Interviewer: How does a small helical protein hold on to a surface where greasy patches lie among acidic and basic side chains? That is the problem posed by this nucleotidyltransferase from Ignavibacterium album.

The target sequence is: MKIDKEYILKFLRHNKNFLRKEFGVTEISLFGSFARGEETEDSDIDLFVDMPPDLHKLLSLIEFLENNLKRKIDIVRNREYLKQRLVRRIQEEKISA

The starting minibinder is: SKHQRFIAFMERQIRDLEREAGRDPRLRERVEEMRRILRVIKDIARKIEAGRASSEDFQRLQAQQFRVVAIKEEHRLRIKEQRQ

Co-folded model of the target and the binder:
Amino acid sequence: MKIDKEYILKFLRHNKNFLRKEFGVTEISLFGSFARGEETEDSDIDLFVDMPPDLHKLLSLIEFLENNLKRKIDIVRNREYLKQRLVRRIQEEKISA
Amino acid sequence: SKHQRFIAFMERQIRDLEREAGRDPRLRERVEEMRRILRVIKDIARKIEAGRASSEDFQRLQAQQFRVVAIKEEHRLRIKEQRQ
Repeated sequence: MKIDKEYILKFLRHNKNFLRKEFGVTEISLFGSFARGEETEDSDIDLFVDMPPDLHKLLSLIEFLENNLKRKIDIVRNREYLKQRLVRRIQEEKISA
Repeated sequence: SKHQRFIAFMERQIRDLEREAGRDPRLRERVEEMRRILRVIKDIARKIEAGRASSEDFQRLQAQQFRVVAIKEEHRLRIKEQRQ
């Protein structure tokens, strides 16, 4: 099965209500190599997520996505004290689901 | 237990970062910091399993868990920035 940004975004959009109800996800965006169309067979799926600071829900979200997308998931939770230099790249390339 | 799930998750994250670090001294320093924090988390988890954890232990556990996750997330962003 080939996974690209269109597949990932369709999956996230289809499951948007489930992600909100089960994990408290209010916004989720794809960034990194998949968002740029530069992914390889070994690329992680990079996601920028608005959700509560709940570590149990964060781990459960990662497990759900890895089980369904069959790729390692790398989540960065949006929070107030992220360094702006690092966040700028995400804002420029992210694609909101 | 949920503490063992968290420990296993962070061990995987640390191993992945260690493989990516190679000889980069800044990344190796981050890995060492994460290992120190995880050791504290493991020590507290053992106290919880033995029924010997104080309320301060539970508060410290939560703080250390958030700290090690934040280090991983910030470092992941830095690696993505450097690849560009």

Designer: It has to cover the nonpolar patches while suiting the charges around them, here mainly with helices 1 and 3. Every structure and every effect on binding we discuss is computed, not measured.

Interviewer: The first design is K2F/R76K. What do the old residues touch?

Designer: K2, in helix 1, has no steady partner, while R76, in helix 3, forms salt bridges with target D44 and D74. Predicted affinity increases greatly, and this becomes the incumbent. F2 lies against target L55, H56 and L59, and K76 keeps both bridges. Covering that largely nonpolar patch is the likelier cause, though the substitutions come together.

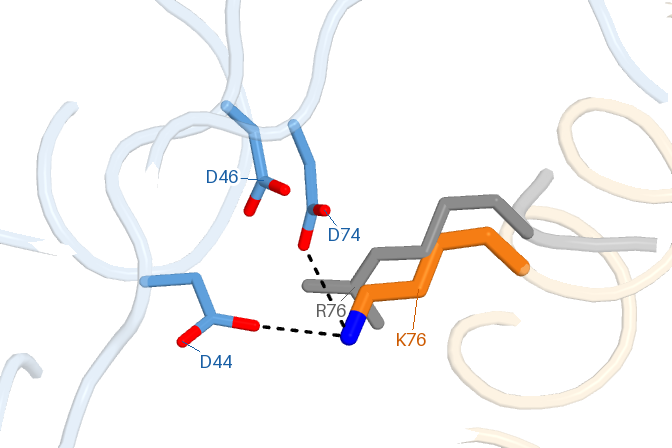
R76K beside target D44, D46 and D74, with the old side chain gray, the new one orange and target residues blue. Throughout, dashed lines are the polar contacts of just the one model drawn; a bond that most other predictions lack is treated as absent in the text.

Interviewer: What about F2A/F9K? F9, also in helix 1, rests on target L59 and I62.

Designer: The calculation strongly disfavors it and finds no reliable binding arrangement. Presumably alanine leaves the patch under F2 bare and lysine brings charge to a greasy surface, but their effects can't be separated.

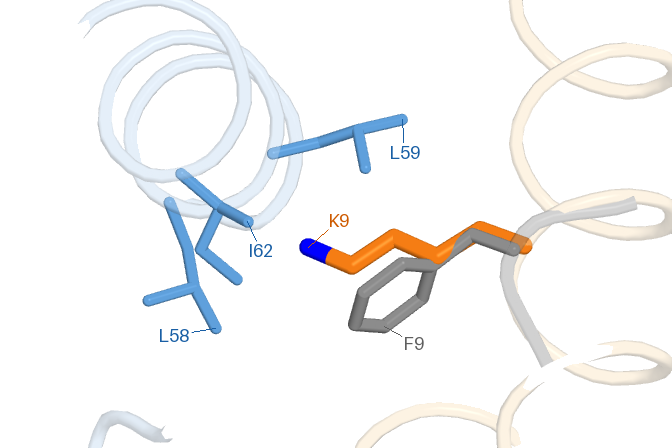
F9K, laid onto the earlier design's pose, with target L58, L59 and I62.

Interviewer: In F6Y/A70I, the old residues only graze the target, F6 at L59 and A70 at R79. What does extra bulk do?

Designer: The modelled interface deteriorates sharply. Y6 meets target L55 and I70 meets target R79, while binder K76 loses its bridge to target D44. The contacts don't readily explain so large a drop.

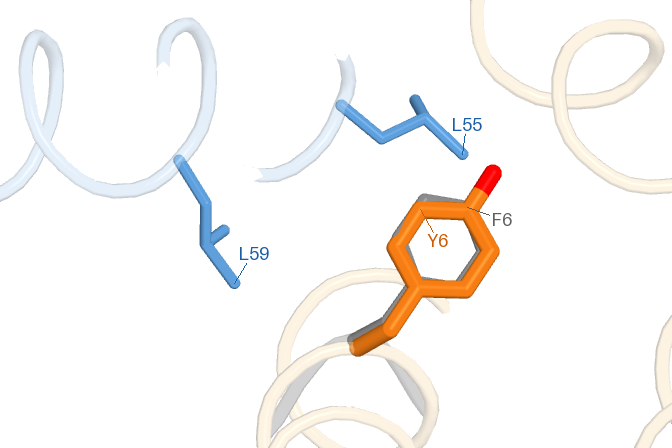
F6Y with target L55 and L59.

Interviewer: Take D16L/L77Y. D16 pairs with target K72, and L77, in helix 3, nestles among target F31, V76, L86 and I90.

Designer: It is far inferior by the score, with no dependable placement of the binder. Leucine can't make the salt bridge, and tyrosine may be too large and polar for that hydrophobic pocket. Either could be responsible.

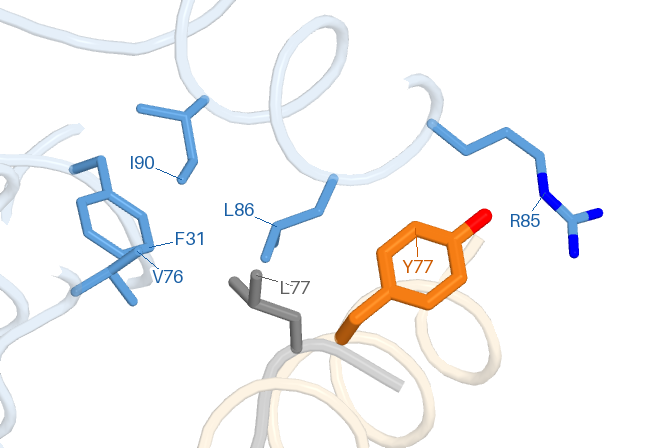
L77Y with target F31, V76, R85, L86 and I90.

Interviewer: And R5I/F9Y? R5 lies along target L59 and bridges to E63, next to where F9 covers L59 and I62.

Designer: The modelled interaction gets much weaker. I5 just brushes L59, whereas Y9 keeps the phenylalanine's partners. The lost salt bridge is a plausible cause, although a hydroxyl on a nonpolar patch could also cost something.

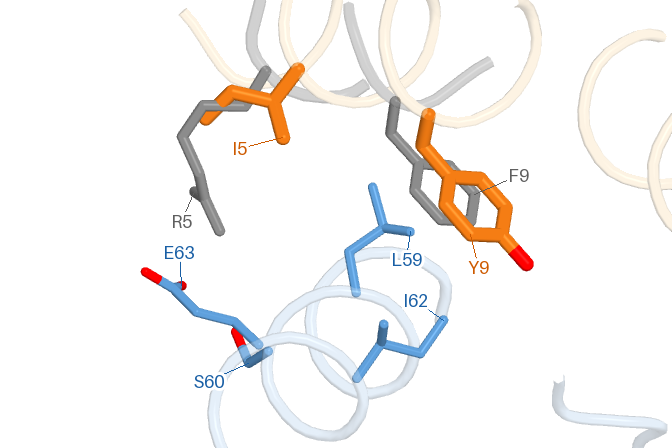
F9Y and R5I with target L59, S60, I62 and E63.

Interviewer: F2I/R78Q changes the ring over target L55, H56 and L59, and a helix 3 arginine near the like charges of target K83 and R85. How does it fare?

Designer: Predicted affinity decreases steeply, and the complex is too uncertain to read contacts from. Removing a repulsion ought to help, so I suspect isoleucine can't cover what the flat ring does.

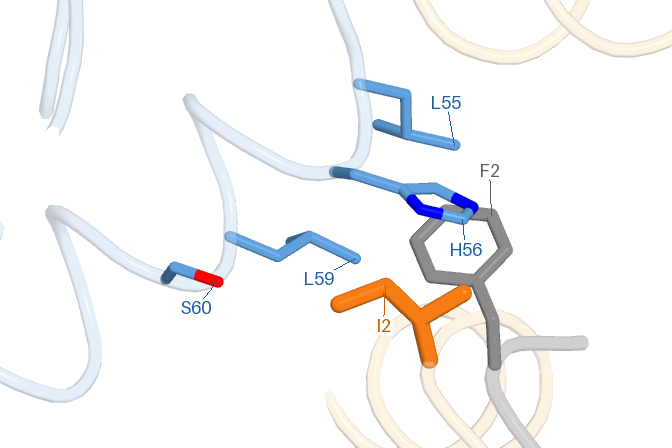
F2I with target L55, H56, L59 and S60.

Interviewer: Then F2Q/R78H, replacing the same ring and the same arginine?

Designer: This too is heavily disfavored by the calculation, without a trustworthy pose. Polar glutamine seems a poor match for the target's leucines, though H78 may contribute.

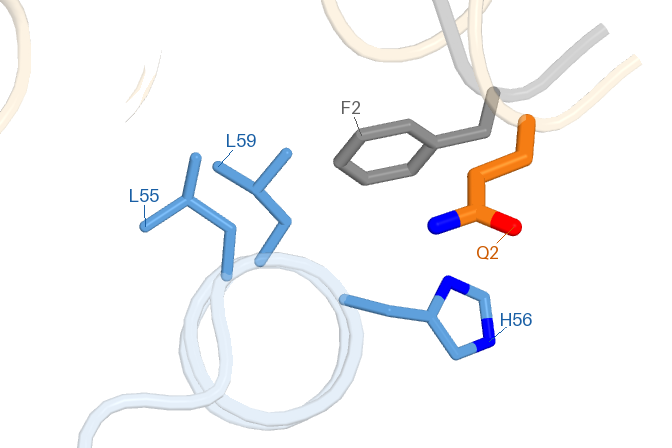
F2Q with target L55, H56 and L59.

Interviewer: E20P replaces a helix 1 glutamate that sits near another acid, target D44. What happens?

Designer: The score is essentially unchanged, so the incumbent stays. P20 has no steady contact. Perhaps the repulsion is minor, or its relief is offset by proline's strain on the helix.

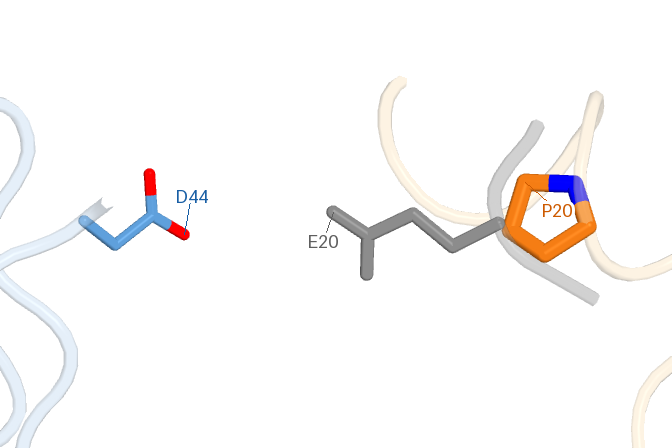
E20P with target D44.

Interviewer: F66H/E73T is in helix 3. F66 rests on target P53 and L55. E73 touches target V76, hydrogen-bonds to the backbone of R77 and pairs with R79.

Designer: The modelled interface deteriorates. H66 retains only L55, and T73 only V76. Threonine is short and uncharged, so losing the glutamate's polar links is a reasonable explanation, though it isn't isolated.

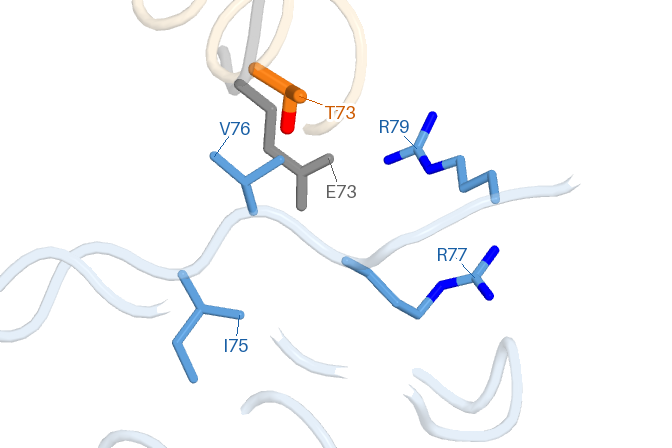
E73T with target I75, V76, R77 and R79.

Interviewer: What of R12M/F66L? R12, in helix 1, bridges to target E66, and F66 again starts on target P53 and L55.

Designer: By the score it is greatly inferior, and the binder finds no convincing position. Methionine can't form that bridge, and leucine lacks a flat face to set against proline. Both may matter.

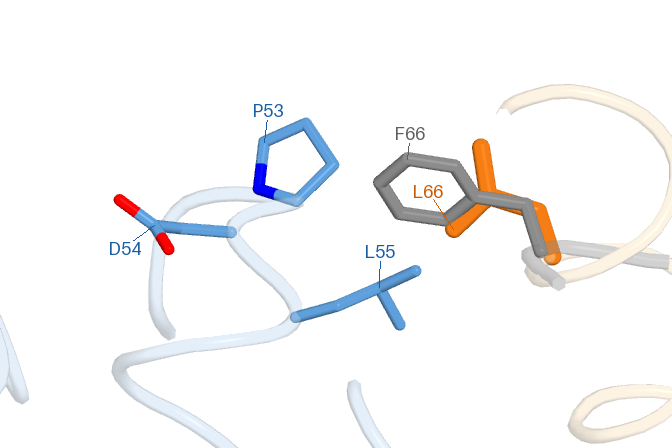
F66L with target P53, D54 and L55.

Interviewer: Consider F6Y/Q65E. F6 skims target L59, and Q65, in helix 3, leans on target L55.

Designer: The modelled interaction weakens drastically, leaving the pose uncertain. A charge beside leucine may be costly. Both designs containing F6Y drop sharply, which also casts suspicion on the hydroxyl, but neither tests it alone.

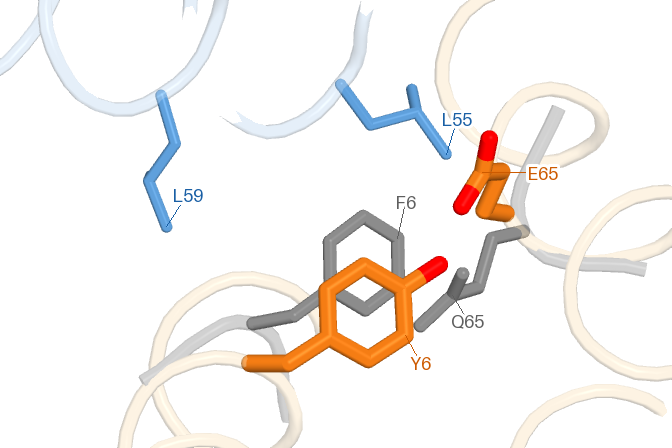
Q65E and F6Y, laid onto the earlier design's pose, with target L55 and L59.

Interviewer: L77F changes only the leucine among target F31, V76, L86 and I90. What comes of it?

Designer: A large decrease in predicted affinity. F77 still touches F31, V76 and L86 but loses I90. Since both residues are hydrophobic, shape probably matters: branched leucine fits where a rigid ring doesn't, consistent with the tyrosine design.

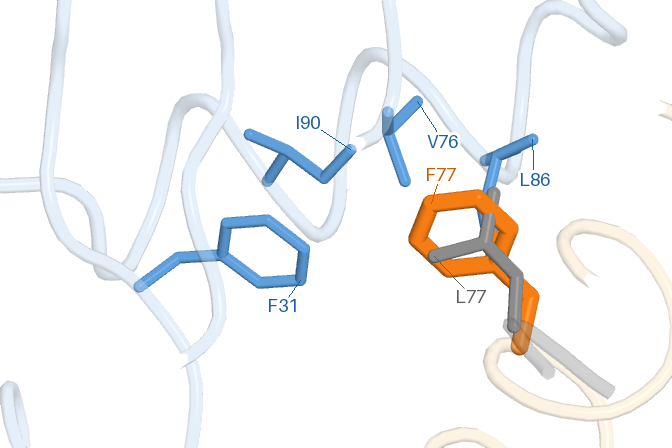
L77F with target F31, V76, L86 and I90.

Interviewer: F2Q/Q84E alters the ring on target L55, H56 and L59, plus the binder's last residue, which lies against target R89 and hydrogen-bonds to it.

Designer: The calculation disfavors it by a wide margin and settles on no clear pose. Glutamate could in principle suit R89, so suspicion falls on losing F2, as in the other designs that replace it.

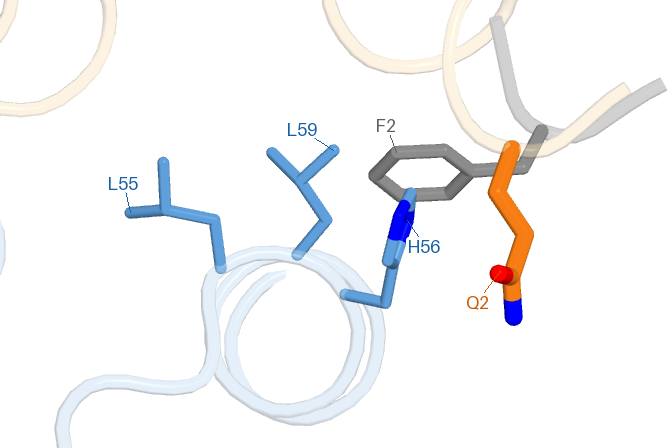
F2Q with target L55, H56 and L59.

Interviewer: How about R12K alone, at the salt bridge to target E66?

Designer: The modelled interface deteriorates severely. K12 loses E66 and sits near the like charge of target K72. Positive charge alone apparently isn't enough; the bridge may need arginine's reach and broad hydrogen-bonding head.

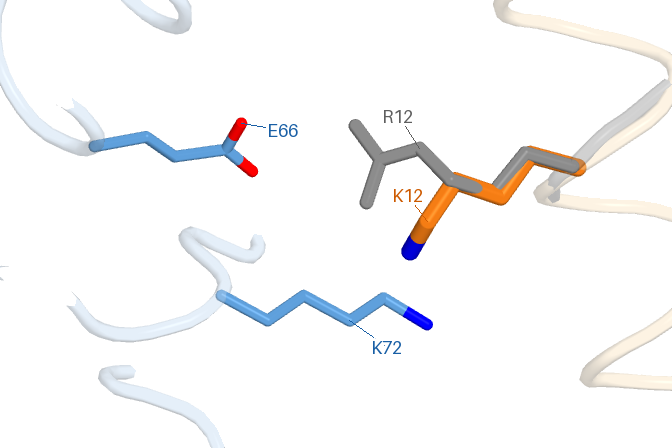
R12K with target E66 and K72.

Interviewer: E81F is late in helix 3, where the glutamate makes only glancing contact with target R85, L86 and R89. And the result?

Designer: Predicted affinity increases, making this the incumbent. F81 settles against target F31, R89 and I90, and binder K80 gains a bridge to target D74. The ring probably extends the hydrophobic cluster around binder L77.

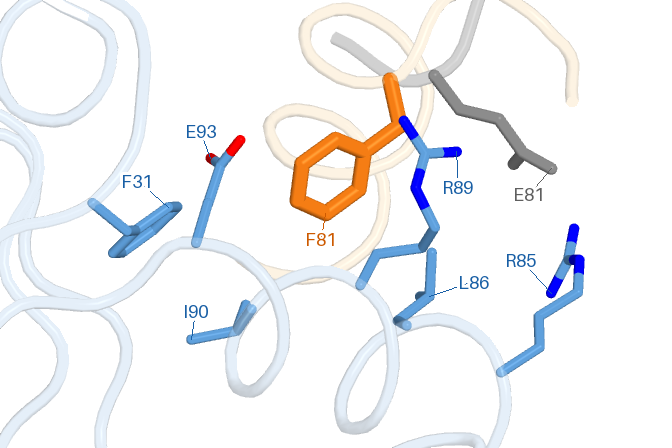
E81F with target F31, R85, L86, R89, I90 and E93.

Interviewer: What does F66H/R78E do, given F66 on target P53 and L55, and R78 near target K83 and R85?

Designer: The calculation rates it about level with the incumbent, so neither substitution is kept. H66 holds both contacts, while E78 pairs with K83 and touches target L86. The new bridge may be worth little, or histidine may offset it.

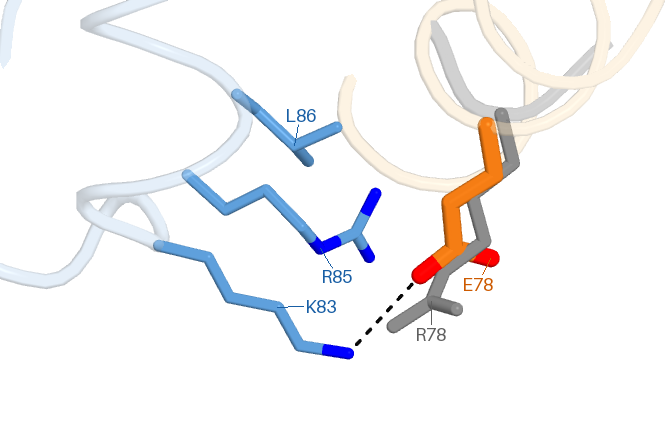
R78E with target K83, R85 and L86.

Interviewer: And Q13E/R78E? Q13, in helix 1, lightly touches target K72 and D74, and R78 still faces target K83 and R85.

Designer: The modelled interaction gets stronger, and both substitutions join the incumbent. E13 bridges to K72, despite nearby D74. E78 pairs with K83 and R85 and touches target L86, while binder K76 loses target D44. Better charge matching likely explains the gain, but neither substitution can claim it alone.

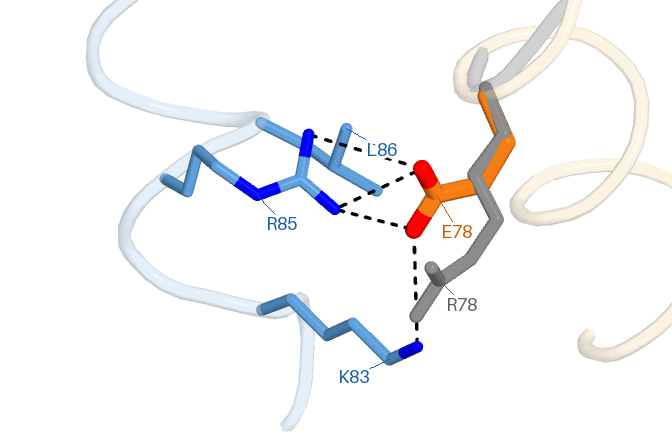
R78E with target K83, R85 and L86.

Interviewer: Now F66H/K76M. F66 covers target P53 and L55, while K76 lies against target D74, bridging to it, with target K72 close by.

Designer: Predicted affinity holds about steady, and the incumbent remains. H66 keeps both partners, and M76 still touches D74. Losing the bridge may be balanced by losing the repulsion from K72. Histidine's tolerance in these later designs also points toward E73T as the earlier liability.

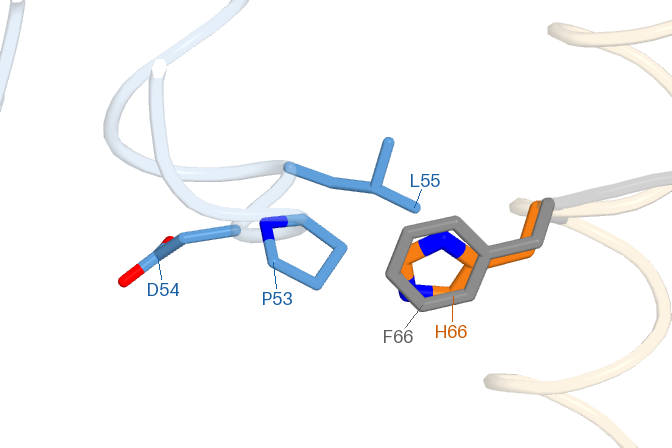
F66H with target P53, D54 and L55.

Interviewer: Which design is best overall?

Designer: The one carrying K2F/Q13E/R76K/R78E/E81F. It is far superior to the start by the score, with a confidently predicted interface.

Its sequence is: SFHQRFIAFMEREIRDLEREAGRDPRLRERVEEMRRILRVIKDIARKIEAGRASSEDFQRLQAQQFRVVAIKEEHKLEIKFQRQ

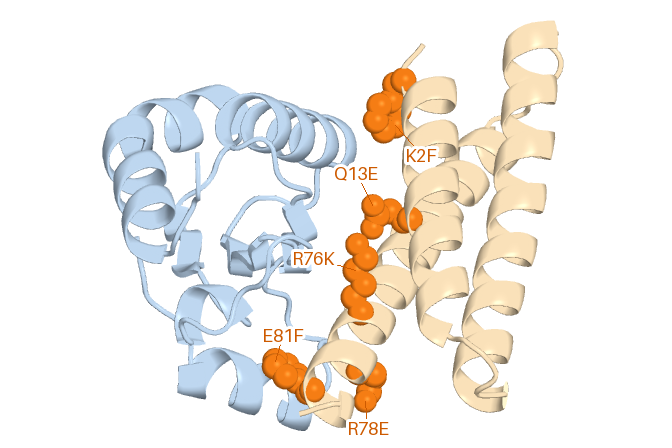
The final complex, with the target pale blue, the binder pale orange and side chains that differ from the start as orange spheres.

Interviewer: So what does this target want from a binder?

Designer: The predictions favor two hydrophobic anchors. On helix 1, binder F2, F6 and F9 cover the target's patch of L55, H56, L59 and I62, with a flat ring at binder position 66 alongside. On helix 3, binder L77 fills the pocket of target F31, V76, L86 and I90, and binder F81 extends that cover.

Around these, they favor complementary charges: binder R5 and R12 for target E63 and E66, binder E13 and D16 for target K72, binder E73 for target R79, and binder E78 for target K83 and R85. Binder positions 20 and 76 appear more forgiving.

The clearest things to avoid are lysine at binder position 12 and an aromatic ring at 77. On evidence from paired substitutions, the predictions also argue against giving up F2, shortening E73, or putting hydroxyls or charges onto the leucine-rich patch.